# A nanobody against a Lentisphaerota acylphosphatase

Target acylphosphatase: MKIQYEAYLVKITGRVTGVGFRYCTRDFVGQFSEVRGYVRNVASGEVEVLLQGKKEHLDVILAWLAHGPSYARVDEIKINIIPLSDELGYFKIK

Starting nanobody (VHH): QVQLQESGGGLVQPGGSLRLSCAASGTGVNMDRVGWYRQAPGKERELVASIAGKVIFMYAESVEGRFTISRDNVKNTLYLQMNSLKPEDTAMYYCRDFDSESWGQGTQVTVSS

Backbone model:
Amino acid sequence: MKIQYEAYLVKITGRVTGVGFRYCTRDFVGQFSEVRGYVRNVASGEVEVLLQGKKEHLDVILAWLAHGPSYARVDEIKINIIPLSDELGYFKIK
Amino acid sequence: QVQLQESGGGLVQPGGSLRLSCAASGTGVNMDRVGWYRQAPGKERELVASIAGKVIFMYAESVEGRFTISRDNVKNTLYLQMNSLKPEDTAMYYCRDFDSESWGQGTQVTVSS
Repeated sequence: MKIQYEAYLVKITGRVTGVGFRYCTRDFVGQFSEVRGYVRNVASGEVEVLLQGKKEHLDVILAWLAHGPSYARVDEIKINIIPLSDELGYFKIK
Repeated sequence: QVQLQESGGGLVQPGGSLRLSCAASGTGVNMDRVGWYRQAPGKERELVASIAGKVIFMYAESVEGRFTISRDNVKNTLYLQMNSLKPEDTAMYYCRDFDSESWGQGTQVTVSS
């Protein structure tokens, strides 16, 4: 099996702002030291996550994002596959 | 065993629209993880769009904002609404059920003036 790196721009909608979503996302993604990108609020009920890393790690992160922290309600996750970038830093809250 | 049949391809002018359908039949059909792939001549088959579970929708960069994947679990049918078609979208389009690893035979989409 070849190791594949991918980059995803992830839009998450639901009750996902004001519930610790960004903080929990940073902590969960932090388990994967090679994953780059960020999490940020875009609008009320809308969070954006940029993920770049090994596909197998991103798959685990997406599965976690589908549930989020216990007080969140995730209604939709829309993922756009984007080109890899060598200018992304350590995963952070924006 | 899951069997997949695509339909809805054809010849269309640039800027036009098509809606592809994929009917699933057979034993154990659940349509939980499904998607559309395409293959242009001389290129590898690439993911176009997919659905996983109830909330996860994925799109290739090249089709963002133009294509919409959807699913009807009553009819066991997967759809791909393709708008603002470009010559670069010309390819054979395939339906896939990820859990059974099944493929359809494909439907040709040709975008040409």

The site comprises the target's strand from Asp75 to Ile81, with nearby Tyr8, helix residue Ala66 and loop residue Pro83. Binder residues 55 to 59, in CDR2, lie along this strand and form backbone hydrogen bonds with target Ile77, Ile79 and Ile81. From the binder's framework, Glu61 and Glu64 touch target Pro83 and Asn80, respectively. Numbering is sequential along each chain and follows no antibody scheme.

All structures and binding changes here come from a model's predictions, not from experiment. Each variant makes replacements in the working design, the best binder so far.

## 1. p.Val55Ile

With p.Val55Ile, the modelled interaction gets stronger, and the variant becomes the working design. Position 55 keeps its contacts with target Ala66, Asp75 and Ile77 but trades Glu76 for Val74. The extra carbon probably reaches a better nonpolar partner.

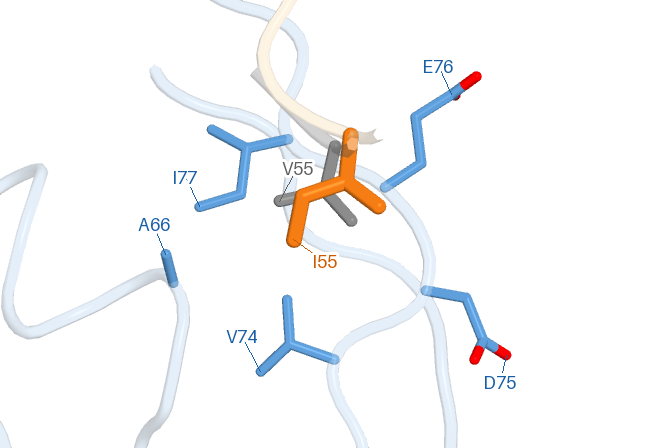
The p.Val55Ile replacement, old side chain gray and new orange, with target Ala66 and Val74 to Ile77 in blue. Throughout, dashed lines are the polar contacts of just the one model drawn; the description keeps to bonds found in a majority of the models.

## 2. p.Ile55Asp and p.Phe57Leu

Combining p.Ile55Asp with p.Phe57Leu brings a large predicted loss. No reliable complex emerges. Aspartate would put a negative charge beside target Asp75, while leucine removes the ring resting on target Glu76; either could be responsible.

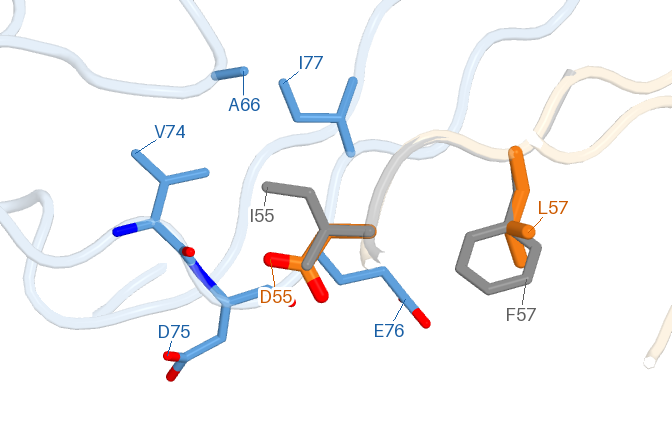
Replacements p.Ile55Asp and p.Phe57Leu, overlaid on the earlier pose near target Asp75 and Glu76.

## 3. p.Met58Trp and p.Tyr59Leu

The pair p.Met58Trp and p.Tyr59Leu is strongly disfavored by the calculation, and the binder's placement becomes uncertain. In the working design, Met58 fits against target Tyr8, Ile79 and Ile81, and Tyr59 lies on target Lys78. Tryptophan may be too bulky, and leucine may cover the lysine poorly.

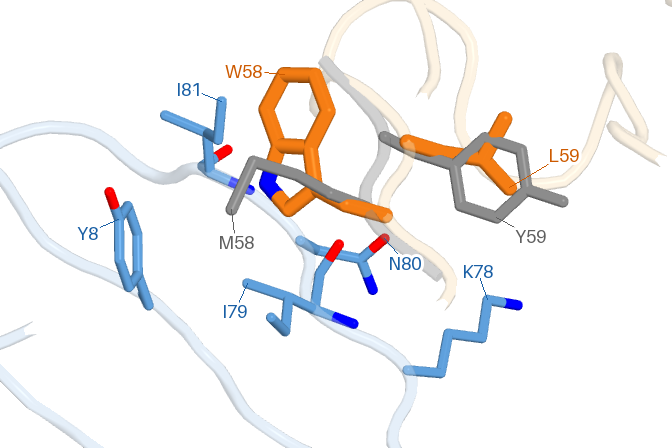
Replacements p.Met58Trp and p.Tyr59Leu, overlaid on the earlier pose near target Tyr8, Lys78 and Ile81.

## 4. p.Ile56Met and p.Met58Trp

Together, p.Ile56Met and p.Met58Trp give a much poorer predicted binder. Ile56 had touched target Ala66 and Ile77, but the new contacts cannot be read reliably. Tryptophan, shared with variant 3, is a suspect, although neither variant isolates it.

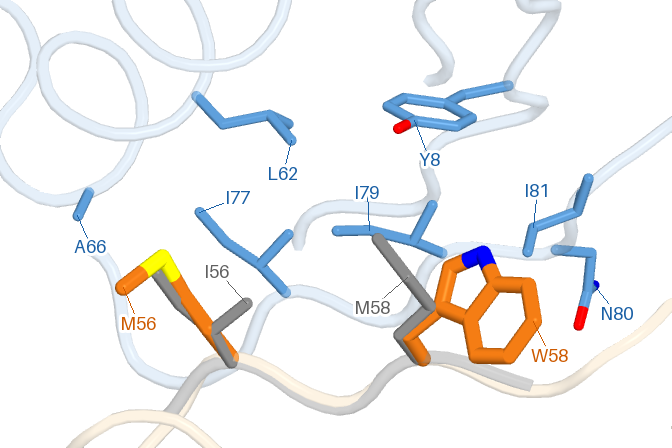
Replacements p.Ile56Met and p.Met58Trp, overlaid on the earlier pose near target Tyr8, Ala66 and Ile79.

## 5. p.Phe57Leu and p.Met58Leu

With p.Phe57Leu and p.Met58Leu, the modelled interface deteriorates sharply, leaving no dependable arrangement. Both positions remain hydrophobic, so shape probably matters: branched leucine mimics neither a flat ring nor a flexible methionine.

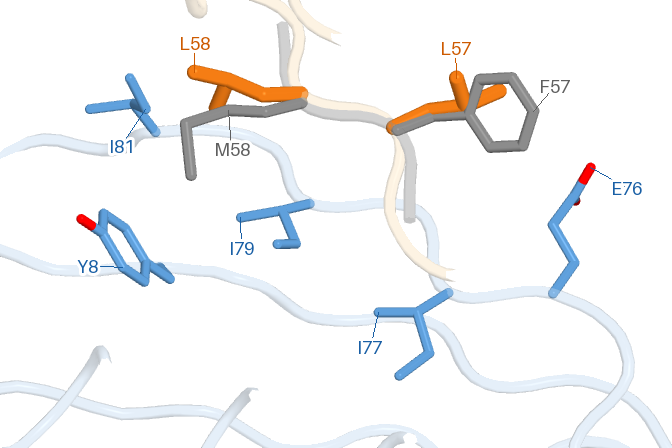
Replacements p.Phe57Leu and p.Met58Leu, overlaid on the earlier pose near target Tyr8, Glu76 and Ile79.

## 6. p.Phe57Val and p.Tyr59Phe

Introducing p.Phe57Val and p.Tyr59Phe makes the modelled interaction far weaker, and its geometry doubtful. The binder loses both the ring over target Glu76 and the hydroxyl of the tyrosine beside target Lys78. Their effects cannot be separated here.

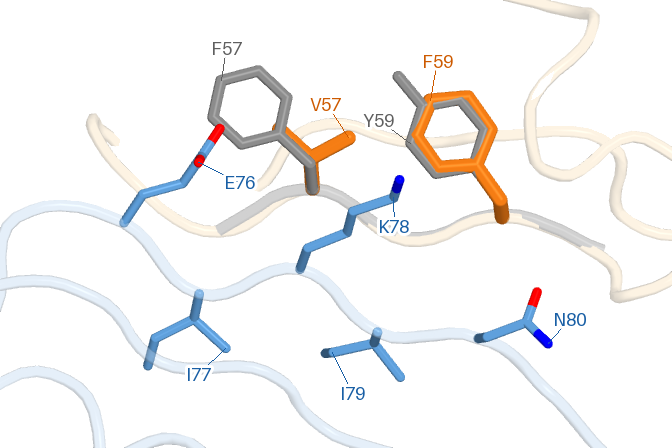
Replacements p.Phe57Val and p.Tyr59Phe beside target Glu76 to Asn80.

## 7. p.Tyr59Phe

Alone, p.Tyr59Phe causes a large predicted loss. Removing just the hydroxyl leaves the binder without a convincing placement. Tyr59's hydrogen bonds to target Ile79 and Ile81 use its backbone, so the known contacts do not explain this sensitivity.

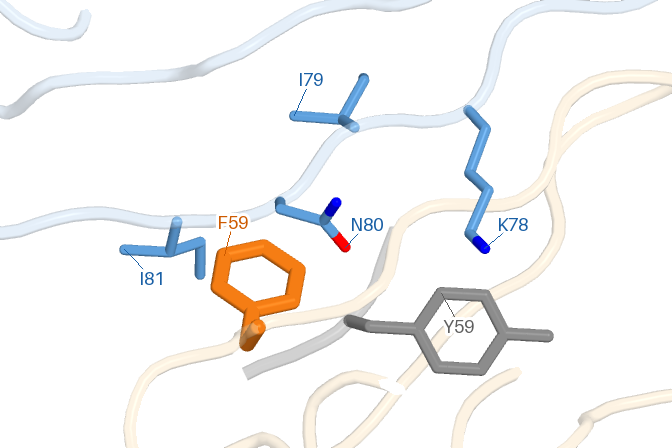
Replacement p.Tyr59Phe, overlaid on the earlier pose near target Lys78 to Ile81.

## 8. p.Phe57Tyr

The p.Phe57Tyr variant is a poorer predicted binder. Tyrosine retains the packing against target Glu76 and the backbone bonds to Ile77 and Ile79. No lost contact explains the result; perhaps the hydroxyl sheds water without finding a partner.

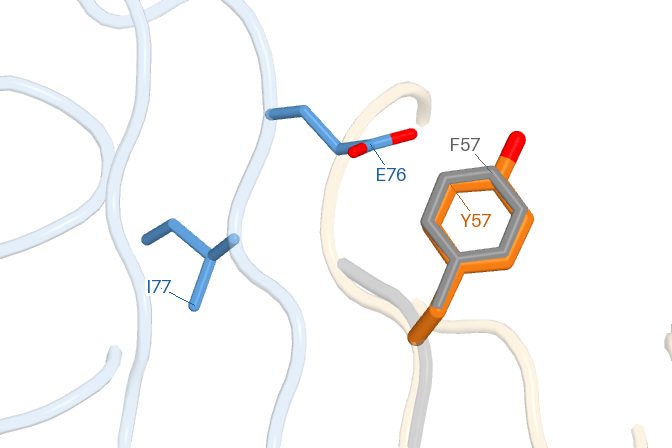
Replacement p.Phe57Tyr beside target Glu76 and Ile77.

## 9. p.Ile55Val and p.Ser100Thr

With p.Ile55Val and p.Ser100Thr, the modelled interaction gets weaker. Valine no longer reaches target Val74, while binder position 100, in CDR3, makes no lasting contact before or after. The shorter side chain at 55 is the likelier cause.

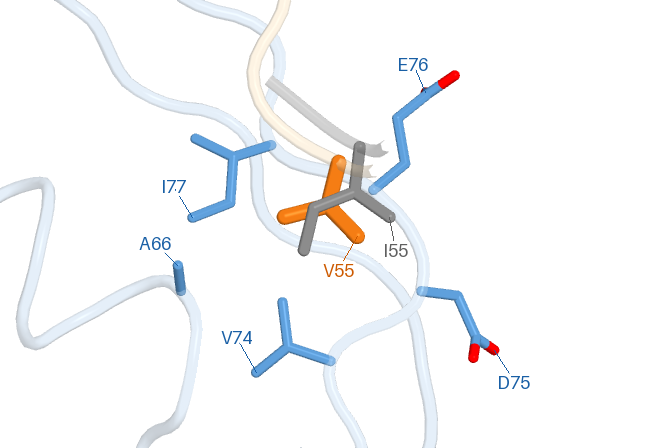
Replacement p.Ile55Val beside target Ala66 and Val74 to Ile77.

## 10. p.Ile56Leu

The replacement p.Ile56Leu is heavily disfavored by the calculation, which yields no trustworthy complex. Leucine has isoleucine's volume but branches one carbon farther out, which may spoil the fit against target Ala66 and Ile77.

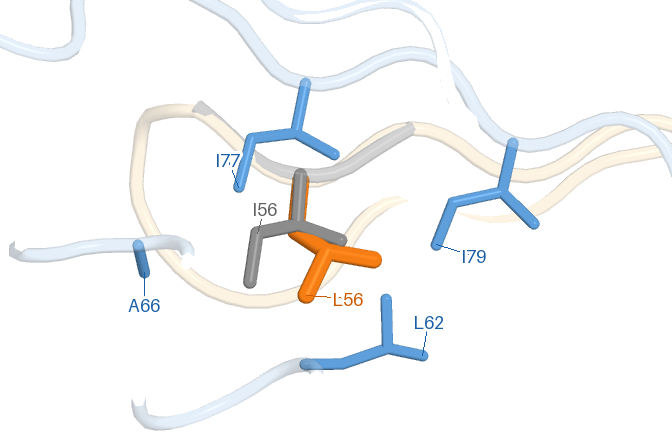
Replacement p.Ile56Leu among target Leu62, Ala66, Ile77 and Ile79.

## 11. p.Phe57Ile

After p.Phe57Ile, the modelled interface deteriorates greatly and is no longer well defined. Although isoleucine generally suits strands, it probably cannot reproduce the flat face that phenylalanine offers target Glu76.

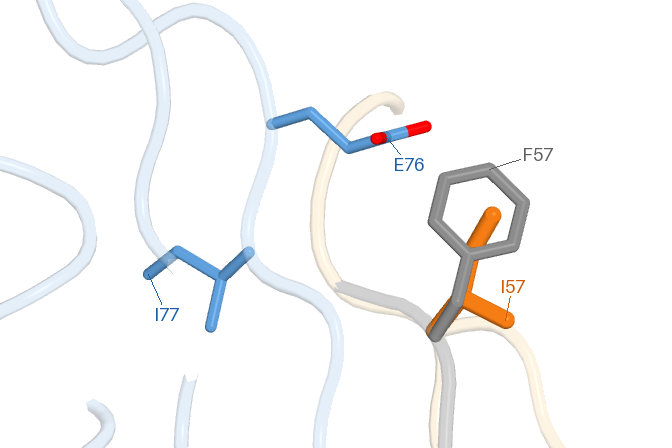
Replacement p.Phe57Ile beside target Glu76 and Ile77.

## 12. p.Ile56Met and p.Ser100Thr

Pairing p.Ile56Met with p.Ser100Thr produces a predicted gain, and both enter the working design. Met56 leaves target Ala66, keeps Ile77 and reaches Leu62 and Ile79. Binder Glu61 also gains a backbone hydrogen bond to target Ile81.

Thr100 has no persistent contact, so flexible methionine settling between helix and strand is the plausible, though unisolated, cause. This deepens the suspicion of tryptophan in variant 4.

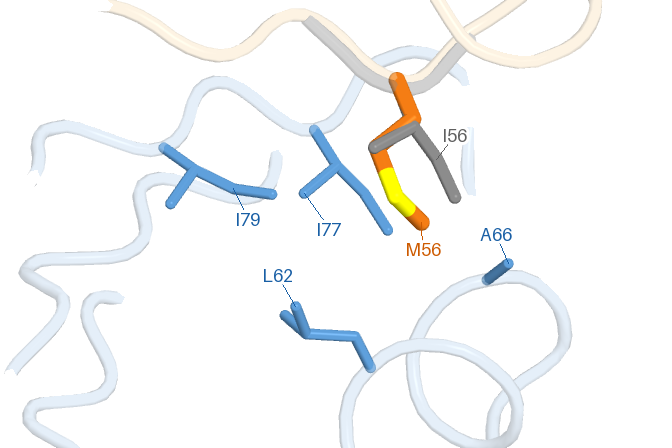
Replacement p.Ile56Met among target Leu62, Ala66, Ile77 and Ile79.

## 13. p.Ile55Val and p.Phe57Tyr

The combination of p.Ile55Val and p.Phe57Tyr is disfavored by the calculation. Valine loses target Ala66 and Val74, whereas tyrosine keeps phenylalanine's contacts. Earlier variants suggest that both replacements may contribute.

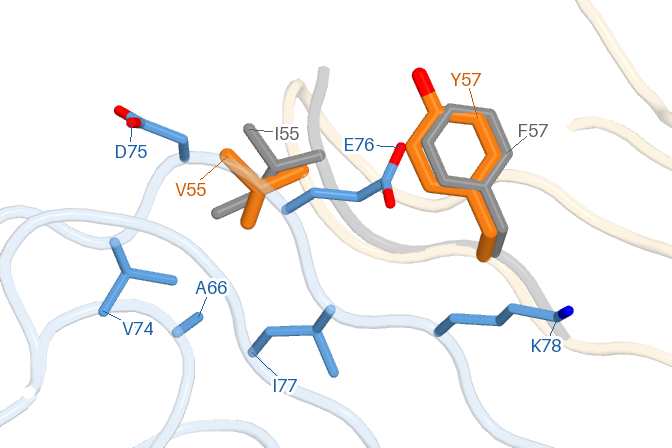
Replacements p.Ile55Val and p.Phe57Tyr near target Ala66, Val74 and Glu76.

## 14. p.Ile55Val and p.Met58Leu

With p.Ile55Val and p.Met58Leu, the modelled interaction gets much weaker. Valine again gives up target Ala66 and Val74. Leucine holds target Ile79 and Ile81 but misses Tyr8, suggesting that methionine's reach matters.

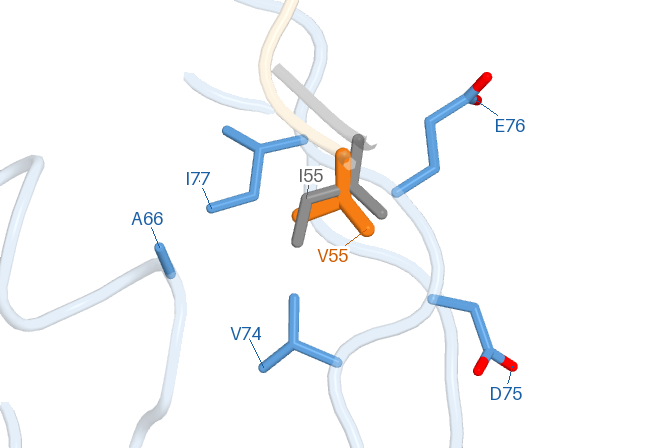
Replacement p.Ile55Val near target Ala66, Val74 and Asp75.

## 15. p.Ile55Val

By itself, p.Ile55Val gives a predicted loss. The backbone bond to target Ile77 survives, but packing against Ala66 and Val74 disappears. The loss is milder than in variant 14, implying an additional cost from Leu58 there.

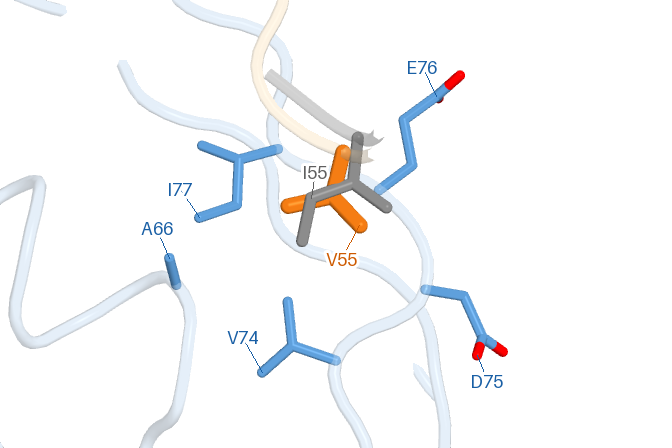
Replacement p.Ile55Val with target Ala66, Val74 and Ile77.

## 16. p.Asp32Asn

The CDR1 replacement p.Asp32Asn makes a far poorer predicted binder, with no secure placement. Asp32 has no regular contact with the target, so the interface offers no explanation.

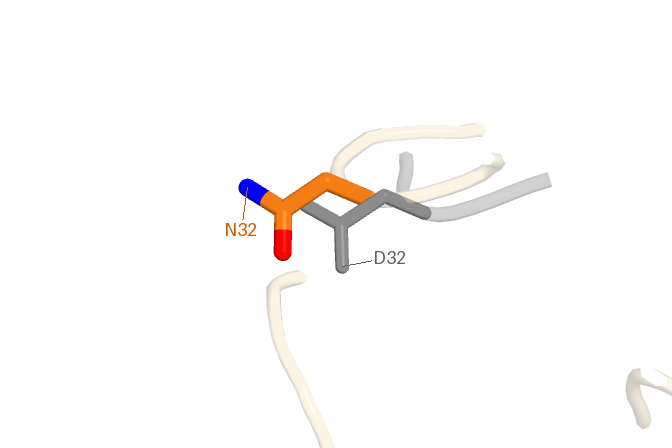
Replacement p.Asp32Asn, with no target residue near enough to show.

## 17. p.Asp32Asn and p.Phe98Asp

When p.Asp32Asn accompanies p.Phe98Asp in CDR3, the modelled interface improves, and both are kept. Neither position steadily touches the target, before or after. Comparison with variant 16 shows that Asp98 makes the difference when Asn32 is present, though it is untested alone. Relocating a negative charge might influence the binder's loops, but the contacts cannot confirm this.

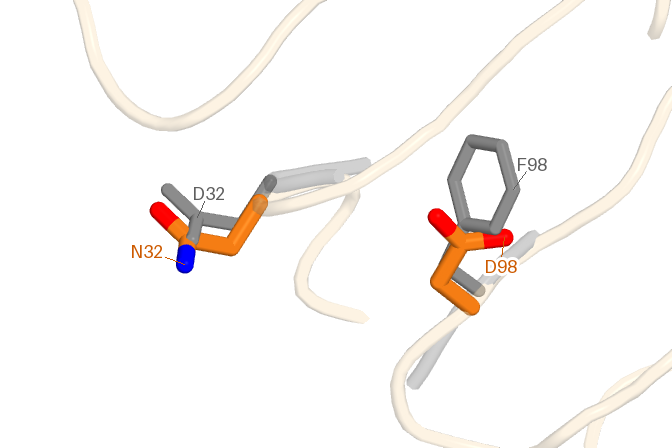
Replacements p.Asp32Asn and p.Phe98Asp, with no target residue near enough to show.

## The resulting design

Variant 17 is the best overall and a far better predicted binder than the start. It carries p.Asp32Asn, p.Val55Ile, p.Ile56Met, p.Phe98Asp and p.Ser100Thr. Its confidently modelled interface includes a salt bridge from binder Glu64 to target Lys78, although the Glu61 backbone bond of variant 12 no longer appears.

Final sequence: QVQLQESGGGLVQPGGSLRLSCAASGTGVNMNRVGWYRQAPGKERELVASIAGKIMFMYAESVEGRFTISRDNVKNTLYLQMNSLKPEDTAMYYCRDDDTESWGQGTQVTVSS

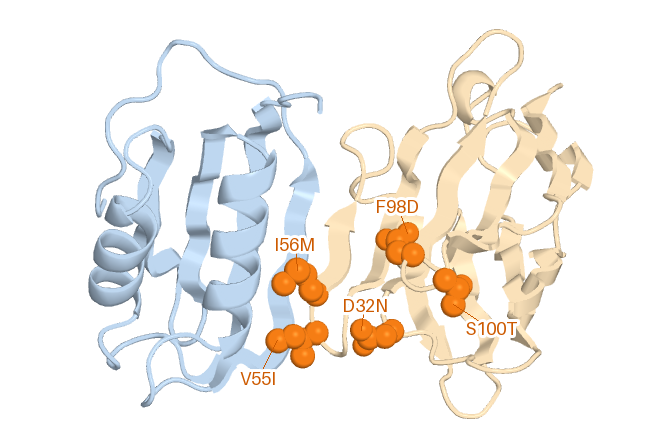
The final complex, target pale blue and binder pale orange, with side chains that differ from the start as orange spheres.

## What this target wants

The predictions favor a CDR2 whose backbone pairs with target Ile77, Ile79 and Ile81, flanked by binder Glu61 and Glu64. Along this segment they prefer isoleucine at 55, reaching target Val74, and long, flexible methionines at 56 and 58, reaching target Leu62 and Tyr8. Phenylalanine at 57 and tyrosine at 59 supply rings against target Glu76 and Lys78. Away from the interface, binder Asn32 is favored only alongside Asp98.

The calculation disfavors valine at 55, leucine at 56 or 58, isoleucine or tyrosine at 57, and phenylalanine at 59. Aspartate at 55 and tryptophan at 58 also look unfavorable, though they appear only in pairs. Hydrophobicity alone seems insufficient here: the predicted fit depends on each side chain's length and shape.